Our starting design is a 93-residue minibinder that lays its third and fourth helices across a largely loop-built surface of the target, a DUF4275 family protein from Gammaproteobacteria.

The target reads: MEYEIGPGEVTRIFSEAETKEIDAAWVKAYCKDKQGANIKAFRWHIFSFEKYPAVDGEEANNLYLSKNEPEYIILPNDGECAIETNQLPTECTLMDYLVFPKNMAWTMAFTHEAGWLGPYFAKHKRYEQLNRDNTLELERRMKKQKEIELAKSKGWM

The starting binder reads: QMRIVTFEQLDPDGKDYFRKYGAQMKRRLGLNPADEAEMKANFLIAVSAEATVAEKVAAQRQMFIIAHLASPEAHAALYSVLLAYQKEARRRR

The two are predicted to dock like this:
């Protein structure tokens, strides 16, 4: 791992090729209308130049901190490989990076310009469906875990 | 609240980074003496092996605040210097 994050554990480090695919999918989801924004320099320019609707600043932080997802992908702006982690990242030594669930239901964009530009929180065009899918997956995992713990308590395992 | 780190407390790699990239900051940012001292204090934390992730993130954030309030040129220069530092530090791991 080439950068530091917390809390939680890194569950997967993506290859360079996989990272490029994740980046391309993010661009497809959030950057279809990029005229006048230099997204090659910083992906978050799509939000700061108002080409995609986003919430910024403290409100974006509050929305982000309310999220509970099955997994999170961190996508660095500086060309380092993406990772998957099991807890919402609240500390990361990268200067500019994106955080989102696997299905990109929402995205957070952290900037090196904290205090005056960003962070940005945005919802996918299909947010309601994609967010529902994530909630159902968490509920399915919780139900399965309760069944396992019940079986253990009864000695069936 | 903020950890105090002196140059002498840094490990050999931290000392090398501070000398090289600290010198670039001094040359390129054009900060007044008070802002320069605060920038130095935060960069000592950022390059310290003993600092926690949270401490390094807070120090880096403060460095950008200092540079932003100083000038657009200082802010752009800091970004460039810090990116070069981080790329070298990752490569040497």
């Amino acid at each position: 791992m080439e950068y530091e994050i917390g809390p939680g554990e890194v569950t997967r480090i993506f290859s360079e090729a996989e990272t490029k695919e994740i980046d391309a999918a993010w661009v497809k989801a959030y950057c279809k209308d990029k005229q006048g924004a230099n997204i090659k320099a910083f992906r978050w320019h799509i939000f700061s130049f108002e080409k995609y609707p986003a919430v910024d600043g403290e409100e974006a932080n509050n929305l982000y901190l309310s999220k509970n997802e099955p997994e999170y992908i961190i996508l660095p702006n500086d060309g380092e490989c993406a990772i998957e982690t099991n807890q919402l990242p609240t500390e990361c030594t990268l200067m500019d990076y994106l955080v989102f669930p696997k299905n990109m239901a929402w995205t957070m964009a952290f900037t090196h310009e904290a205090g005056w530009l960003g962070p940005y929180f945005a919802k996918h065009k299909r947010y309601e469906q994609l967010n529902r899918d994530n909630t159902l997956e968490l509920e399915r995992r919780m139900k399965k875990q309760k069944e396992i713990e019940l079986a253990k308590s009864k000695g069936w395992m | 609240q903020m950890r105090i780190v002196t140059f002498e407390q840094l490990d050999p790699d931290g000392k090398d980074y501070f000398r090289k990239y600290g010198a670039q900051m001094k040359r390129r940012l054009g900060l007044n003496p008070a802002d320069e001292a605060e920038m130095k204090a935060n960069f000592l934390i950022a390059v310290s092996a003993e600092a926690t992730v949270a401490e390094k993130v807070a120090a880096q954030r403060q460095m950008f605040i200092i540079a932003h309030l100083a000038s657009p040129e200082a802010h752009a220069a800091l970004y460039s210097v810090l990116l070069a530092y981080q790329k070298e530090a990752r490569r040497r791991r």

The binder's Phe64, Tyr79, Leu82 and Leu83 gather around the target's Met95. To one side, its Ile65 and His68 lie against the target's Trp116; to the other, its Lys56, Lys87 and Arg90 meet acidic side chains. Every structure here, and every gain, loss or tie, is computed rather than measured. Each trial mutates the best binder so far, which we call the template.

Were the binder to take on glutamates in place of Val57 and Phe64, both in helix 3, the predicted result would be a large loss of binding. In the template, the valine touches the target's Cys92 and Thr93, and the phenylalanine its Met95 and His112. The variant has no reliable pose, perhaps because burying charge at these sites is costly.

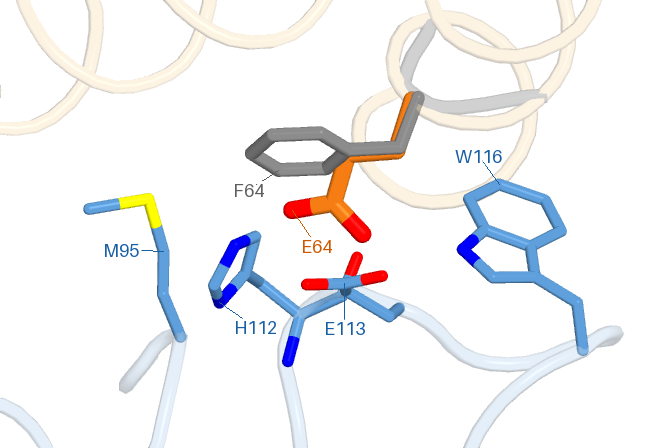
Glutamate in place of Phe64, overlaid on the template's pose near the target's Met95, His112, Glu113 and Trp116, with the old side chain gray, the new one orange and the target blue. Throughout, dashed lines are the polar contacts of just the one model drawn; only those that persist from model to model count as bonds in the text.

By the model's reckoning, glutamate in place of Gln86, in helix 4, gives a weaker binder. The glutamine hydrogen-bonds to the backbone of the target's Thr93. Glutamate reaches the target's Met95, but loses that bond and sits near its Asp78, where like charges probably repel.

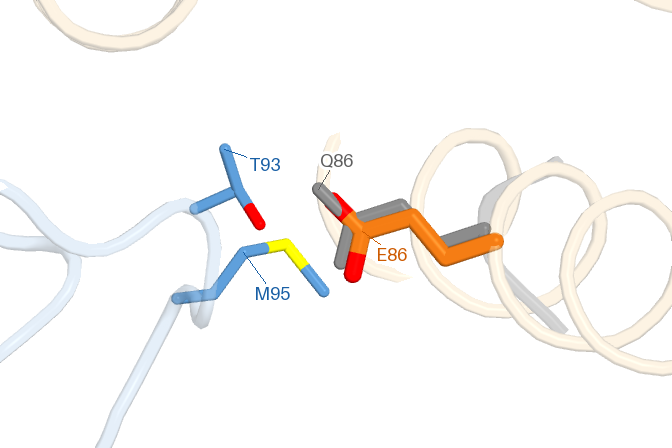
Glutamate in place of Gln86, with the target's Thr93 and Met95.

Lysine in place of Arg90, further along helix 4, yields a much looser predicted binder. Arginine forms salt bridges with the target's Asp78 and Glu80 and hydrogen-bonds to its Glu2 backbone. Of these bonds, lysine keeps only the Glu80 bridge, and the binder's Lys87 also lets go of the Asp78 backbone. Charge alone seems a poor substitute for arginine's broad, branched tip.

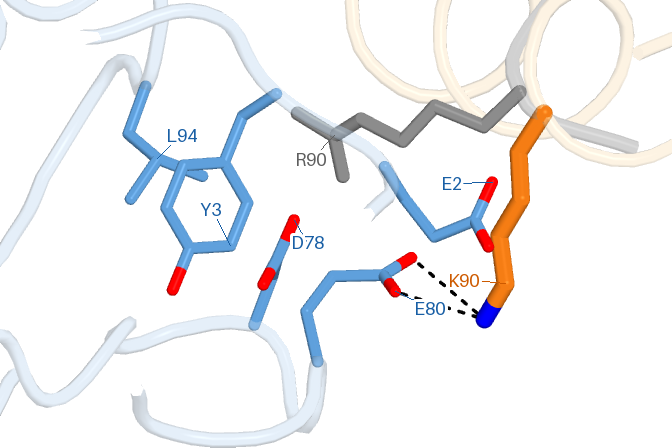
Lysine in place of Arg90, with the target's Glu2, Tyr3, Asp78, Glu80 and Leu94.

Relative to the template, tyrosines in place of His68 and Leu82 make a roughly equivalent binder in the prediction. The rings inherit the old partners, the target's Trp116 and Met95 respectively. Both sites apparently have room for them, but we keep the template.

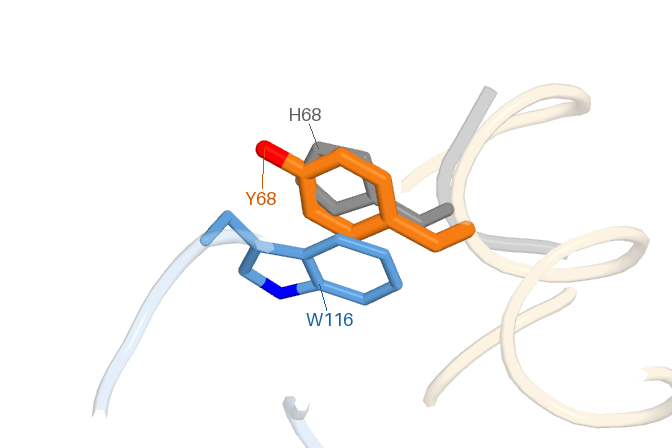
Tyrosine in place of His68, with the target's Trp116.

The next mutant has leucine in place of Val57, and the model classes it as affinity-reducing. Leucine keeps the target's Cys92 but trades Thr93 for Glu91, while the binder's Ala54 loses its touch on Glu91. The longer side chain may crowd this end of helix 3.

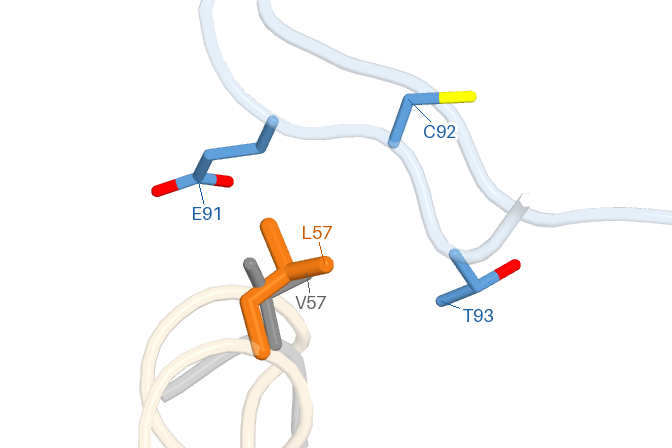
Leucine in place of Val57, with the target's Glu91, Cys92 and Thr93.

Now we look at asparagine in place of Gln60, in helix 3, with serine in place of Gln86. The predicted call is reduced binding. Gln60 only grazes the target's Thr93, Leu94 and Met95, and asparagine grazes just Thr93. Serine gives up the hydrogen bond to Thr93, and the binder's Lys87 loses its bond to the target's Asp78 backbone. Both replacements may simply be too short.

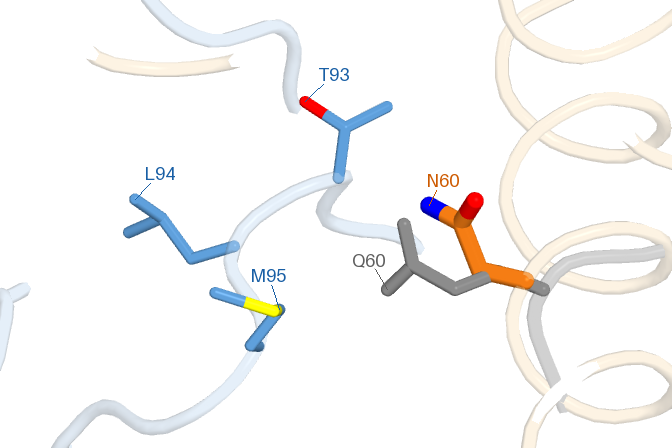
Asparagine in place of Gln60, with the target's Thr93, Leu94 and Met95.

With histidine in place of Tyr79, in helix 4, we would expect a large loss of binding. Tyrosine nestles among the target's Phe42, Met95 and His112, whereas the variant finds no dependable placement. A smaller, more polar ring presumably cannot fill that hydrophobic site.

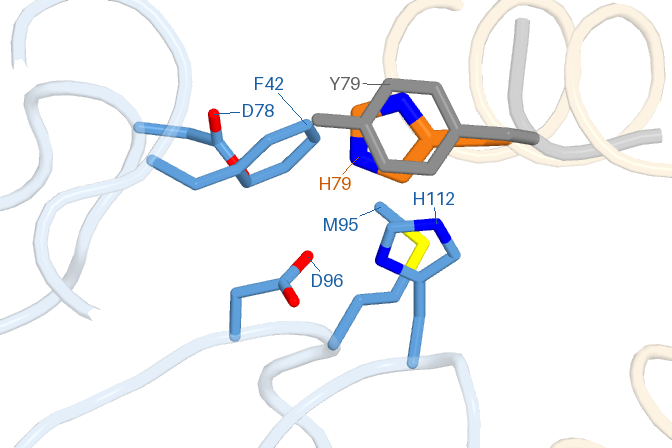
Histidine in place of Tyr79, with the target's Phe42, Asp78, Met95, Asp96 and His112.

The variant with alanine in place of Ile65 and isoleucine in place of Arg93 is, by the model's reckoning, weaker than the template. Ile65 rests on the target's Trp116, and Arg93, at the binder's tail, brushes its Glu2. Neither replacement keeps a lasting contact. Uncovering the tryptophan is a plausible cost, though the pair is not separated.

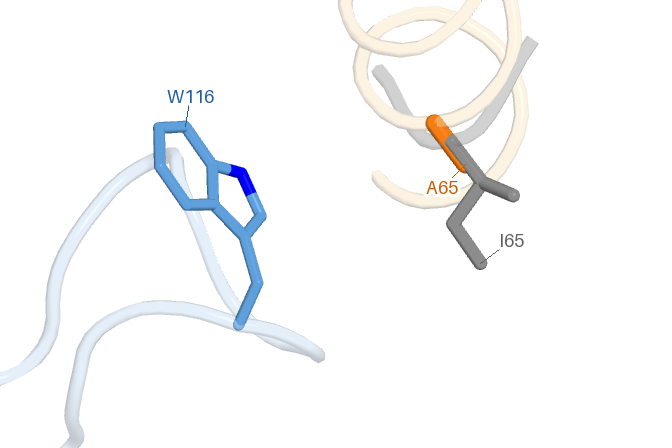
Alanine in place of Ile65, with the target's Trp116.

Applied together, phenylalanine in place of Gln60 and asparagine in place of Arg90 yield a far looser predicted binder. There is no trustworthy pose to inspect. Short, neutral asparagine could hardly reproduce arginine's bridges to the target's Asp78 and Glu80, and the ring's share of the damage is unknown.

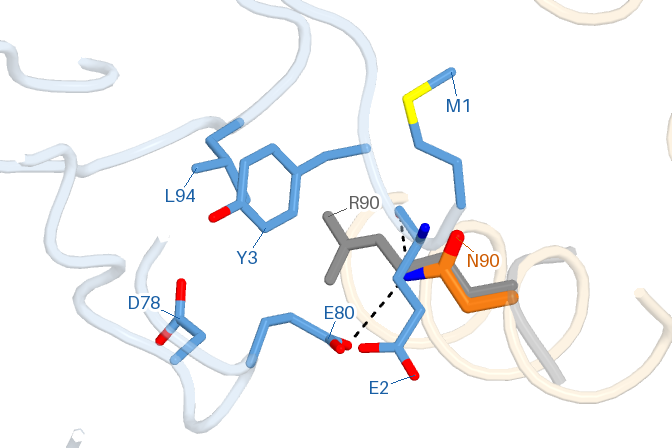
Asparagine in place of Arg90, with the target's Met1, Glu2, Tyr3, Asp78, Glu80 and Leu94.

Against the template, arginine in place of Lys56 and threonine in place of Ile65, both in helix 3, leave predicted binding about level. Arginine preserves the salt bridge to the target's Glu4, and threonine, branched like isoleucine, still touches its Trp116. Some packing around the target's Glu91 and Cys92 goes, while the binder's Gln60 settles against Met95. The template stays.

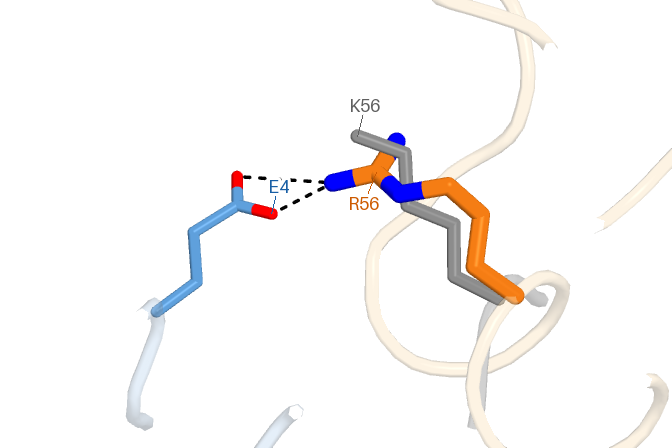
Arginine in place of Lys56, with the target's Glu4.

Glycine in place of Leu83 is classed by the model as strongly affinity-reducing. Leucine presses against the target's Met95, and without it no convincing complex emerges. Glycine likely both leaves a hollow and loosens helix 4.

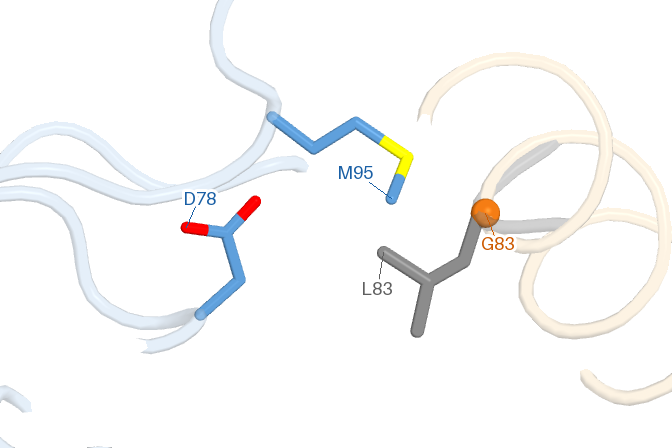
Glycine in place of Leu83, with the target's Asp78 and Met95.

Next come phenylalanine in place of Leu82 and isoleucine in place of Leu83, and the predicted call is weaker binding. Both still touch the target's Met95, and isoleucine adds its Asp78, so the contacts do not explain the drop.

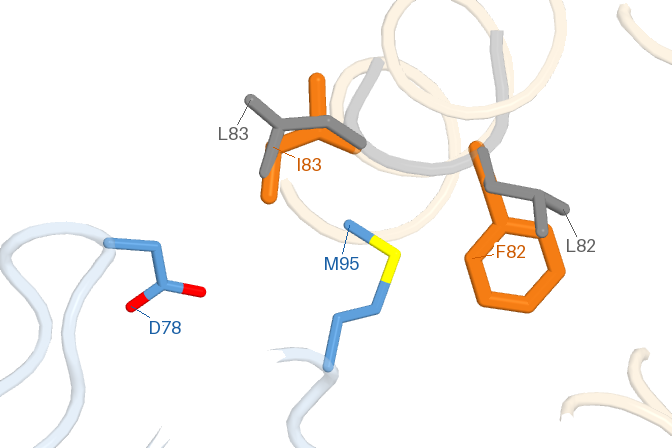
Phenylalanine in place of Leu82 and isoleucine in place of Leu83, with the target's Asp78 and Met95.

Were the binder to take on glutamate in place of Arg27 and lysine in place of His68, the predicted result would be improved binding. Position 27, in helix 1, has no lasting target contact before or after. Lysine still lies on the target's Trp116 and adds a salt bridge to its Glu113, which is an appealing explanation, though neither mutation is tested alone. Both enter the template.

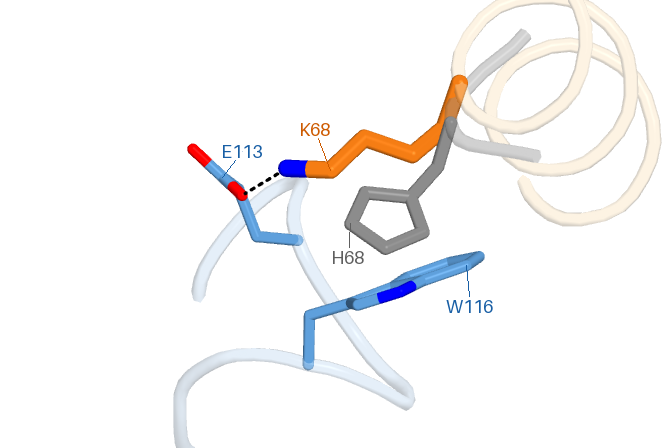
Lysine in place of His68, with the target's Glu113 and Trp116.

The model reckons that tyrosine in place of Lys87, with lysine in place of Arg90, gives a much weaker binder. Tyrosine abandons the old lysine's bonds to the target's Asp78 and Glu80, and Lys90 again bridges only to Glu80. A new hydrogen bond from the binder's Tyr79 to Asp78 evidently cannot compensate.

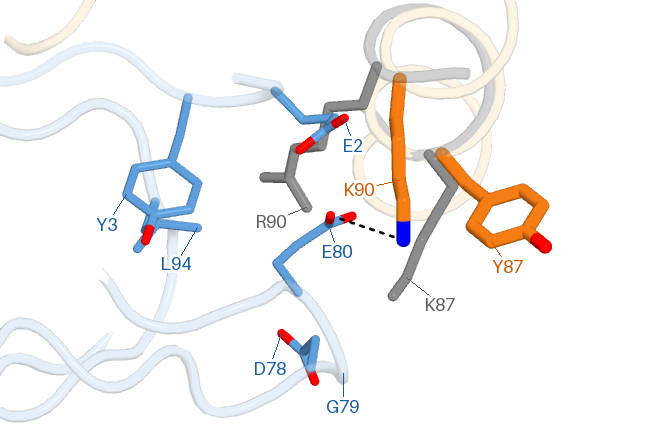
Tyrosine in place of Lys87 and lysine in place of Arg90, with the target's Glu2, Tyr3, Asp78, Gly79, Glu80 and Leu94.

Isoleucine in place of Val53 and alanine in place of Val57, applied together, yield a tighter predicted binder. Isoleucine keeps the target's Glu4, Ile5 and Glu91 and extends to Cys92, which alanine now only skims. The binder's Lys56 also gains the target's Thr93. Shifting bulk one turn along helix 3 may improve the fit, and we carry both mutations forward.

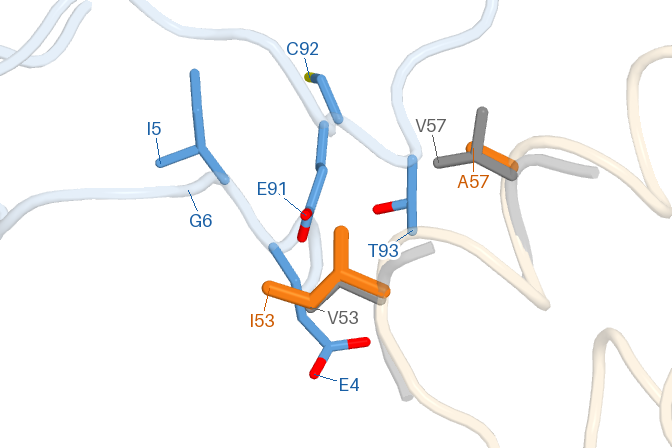
Isoleucine in place of Val53 and alanine in place of Val57, with the target's Glu4, Ile5, Gly6, Glu91, Cys92 and Thr93.

Relative to that template, tyrosine in place of Lys68 and leucine in place of Arg90 make a poorer predicted binder. Tyrosine retains the target's Trp116, and leucine lies against its Met1, Glu2, Tyr3 and Glu80. But the salt bridges to Glu113, Asp78 and Glu80 vanish, and the added packing seems not to repay them.

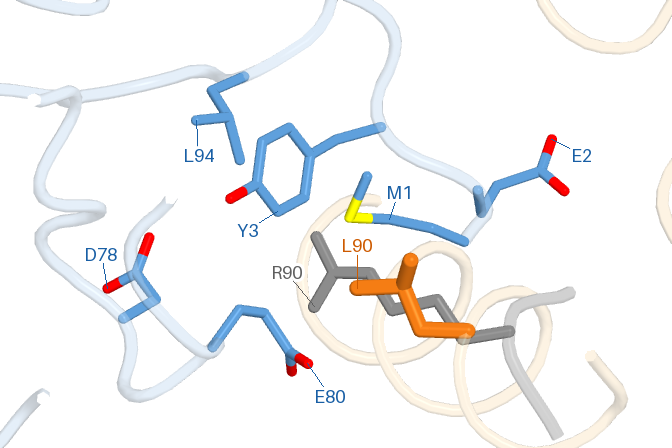
Leucine in place of Arg90, with the target's Met1, Glu2, Tyr3, Asp78, Glu80 and Leu94.

The mutant with tyrosine in place of Gln86 falls, by prediction, in the affinity-enhancing class. It trades the hydrogen bond to the target's Thr93 for contact with its Met95, and the binder's Gln60 closes on Met95 too. Glutamate also reached that methionine, so the benefit probably comes from covering it with a large, uncharged ring. This mutation joins the template.

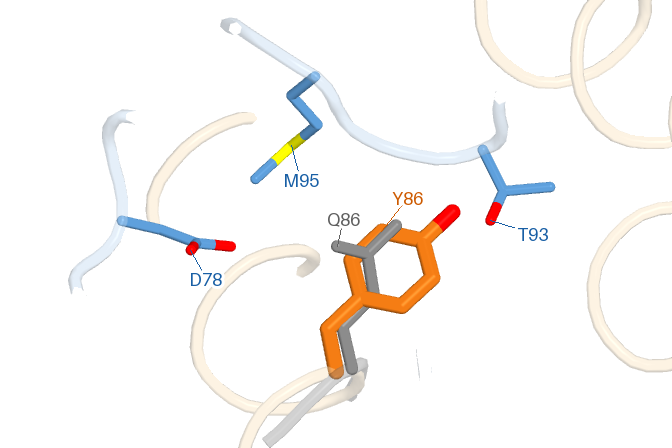
Tyrosine in place of Gln86, with the target's Asp78, Thr93 and Met95.

We turn to glutamate in place of Ala54 with arginine in place of Lys56. The predicted call is sharply reduced binding. Arginine keeps the bridge to the target's Glu4 but loses its Thr93, and distant contacts with its Ala114 and Asp78 slip. Glutamate lands beside the target's Glu91. Since arginine was tolerated in an earlier pair, repulsion between these acids is the likelier culprit.

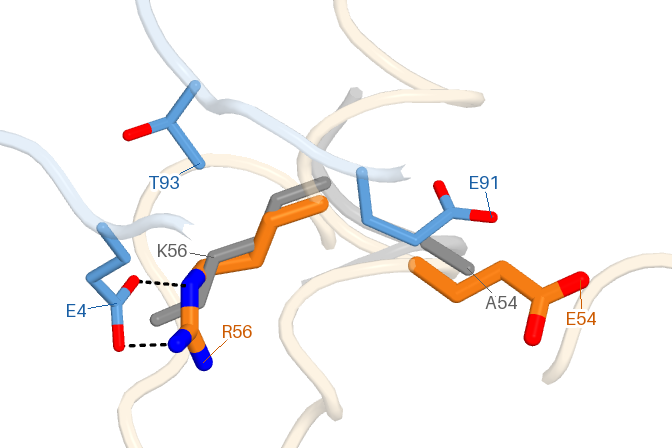
Glutamate in place of Ala54 and arginine in place of Lys56, with the target's Glu4, Glu91 and Thr93.

The best design therefore carries Glu27, Ile53, Ala57, Lys68 and Tyr86. It is predicted to bind far better than the start, with a confidently modelled interface.

Its sequence is: QMRIVTFEQLDPDGKDYFRKYGAQMKERLGLNPADEAEMKANFLIAVSAEATIAEKAAAQRQMFIIAKLASPEAHAALYSVLLAYYKEARRRR

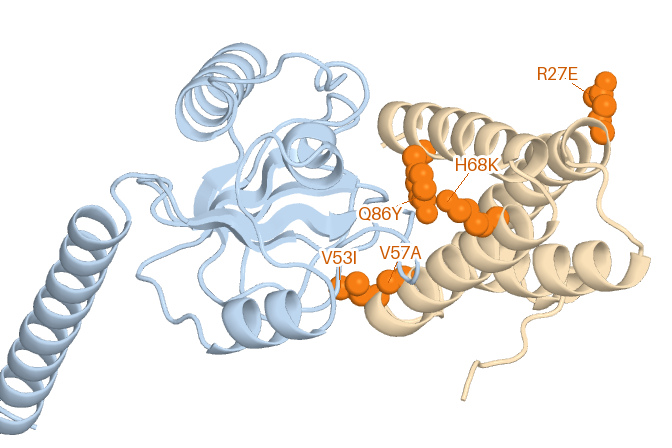
The final complex, with the target pale blue, the binder pale orange and the side chains that differ from the start as orange spheres.

So what does this target want? The predictions favor hydrophobic cover around its Met95, supplied by the binder's Phe64, Tyr79, Leu82, Leu83 and Tyr86, with Gln60 alongside now bonding to the target's Thr93 backbone. Near the target's Cys92, they favor isoleucine at binder position 53 paired with a small residue at 57, and over its Trp116, enough side chain at 65 to stay in touch.

Around that core, they favor positive charges facing the target's acids: Lys56 for Glu4, Lys68 for Glu113, and especially arginine at 90 for Asp78 and Glu80. They discourage acidic side chains at binder positions 54 and 86 and at the 57 and 64 pair, as well as leucine at 57, shrinking Tyr79 or Leu83, and giving up Arg90, even for lysine.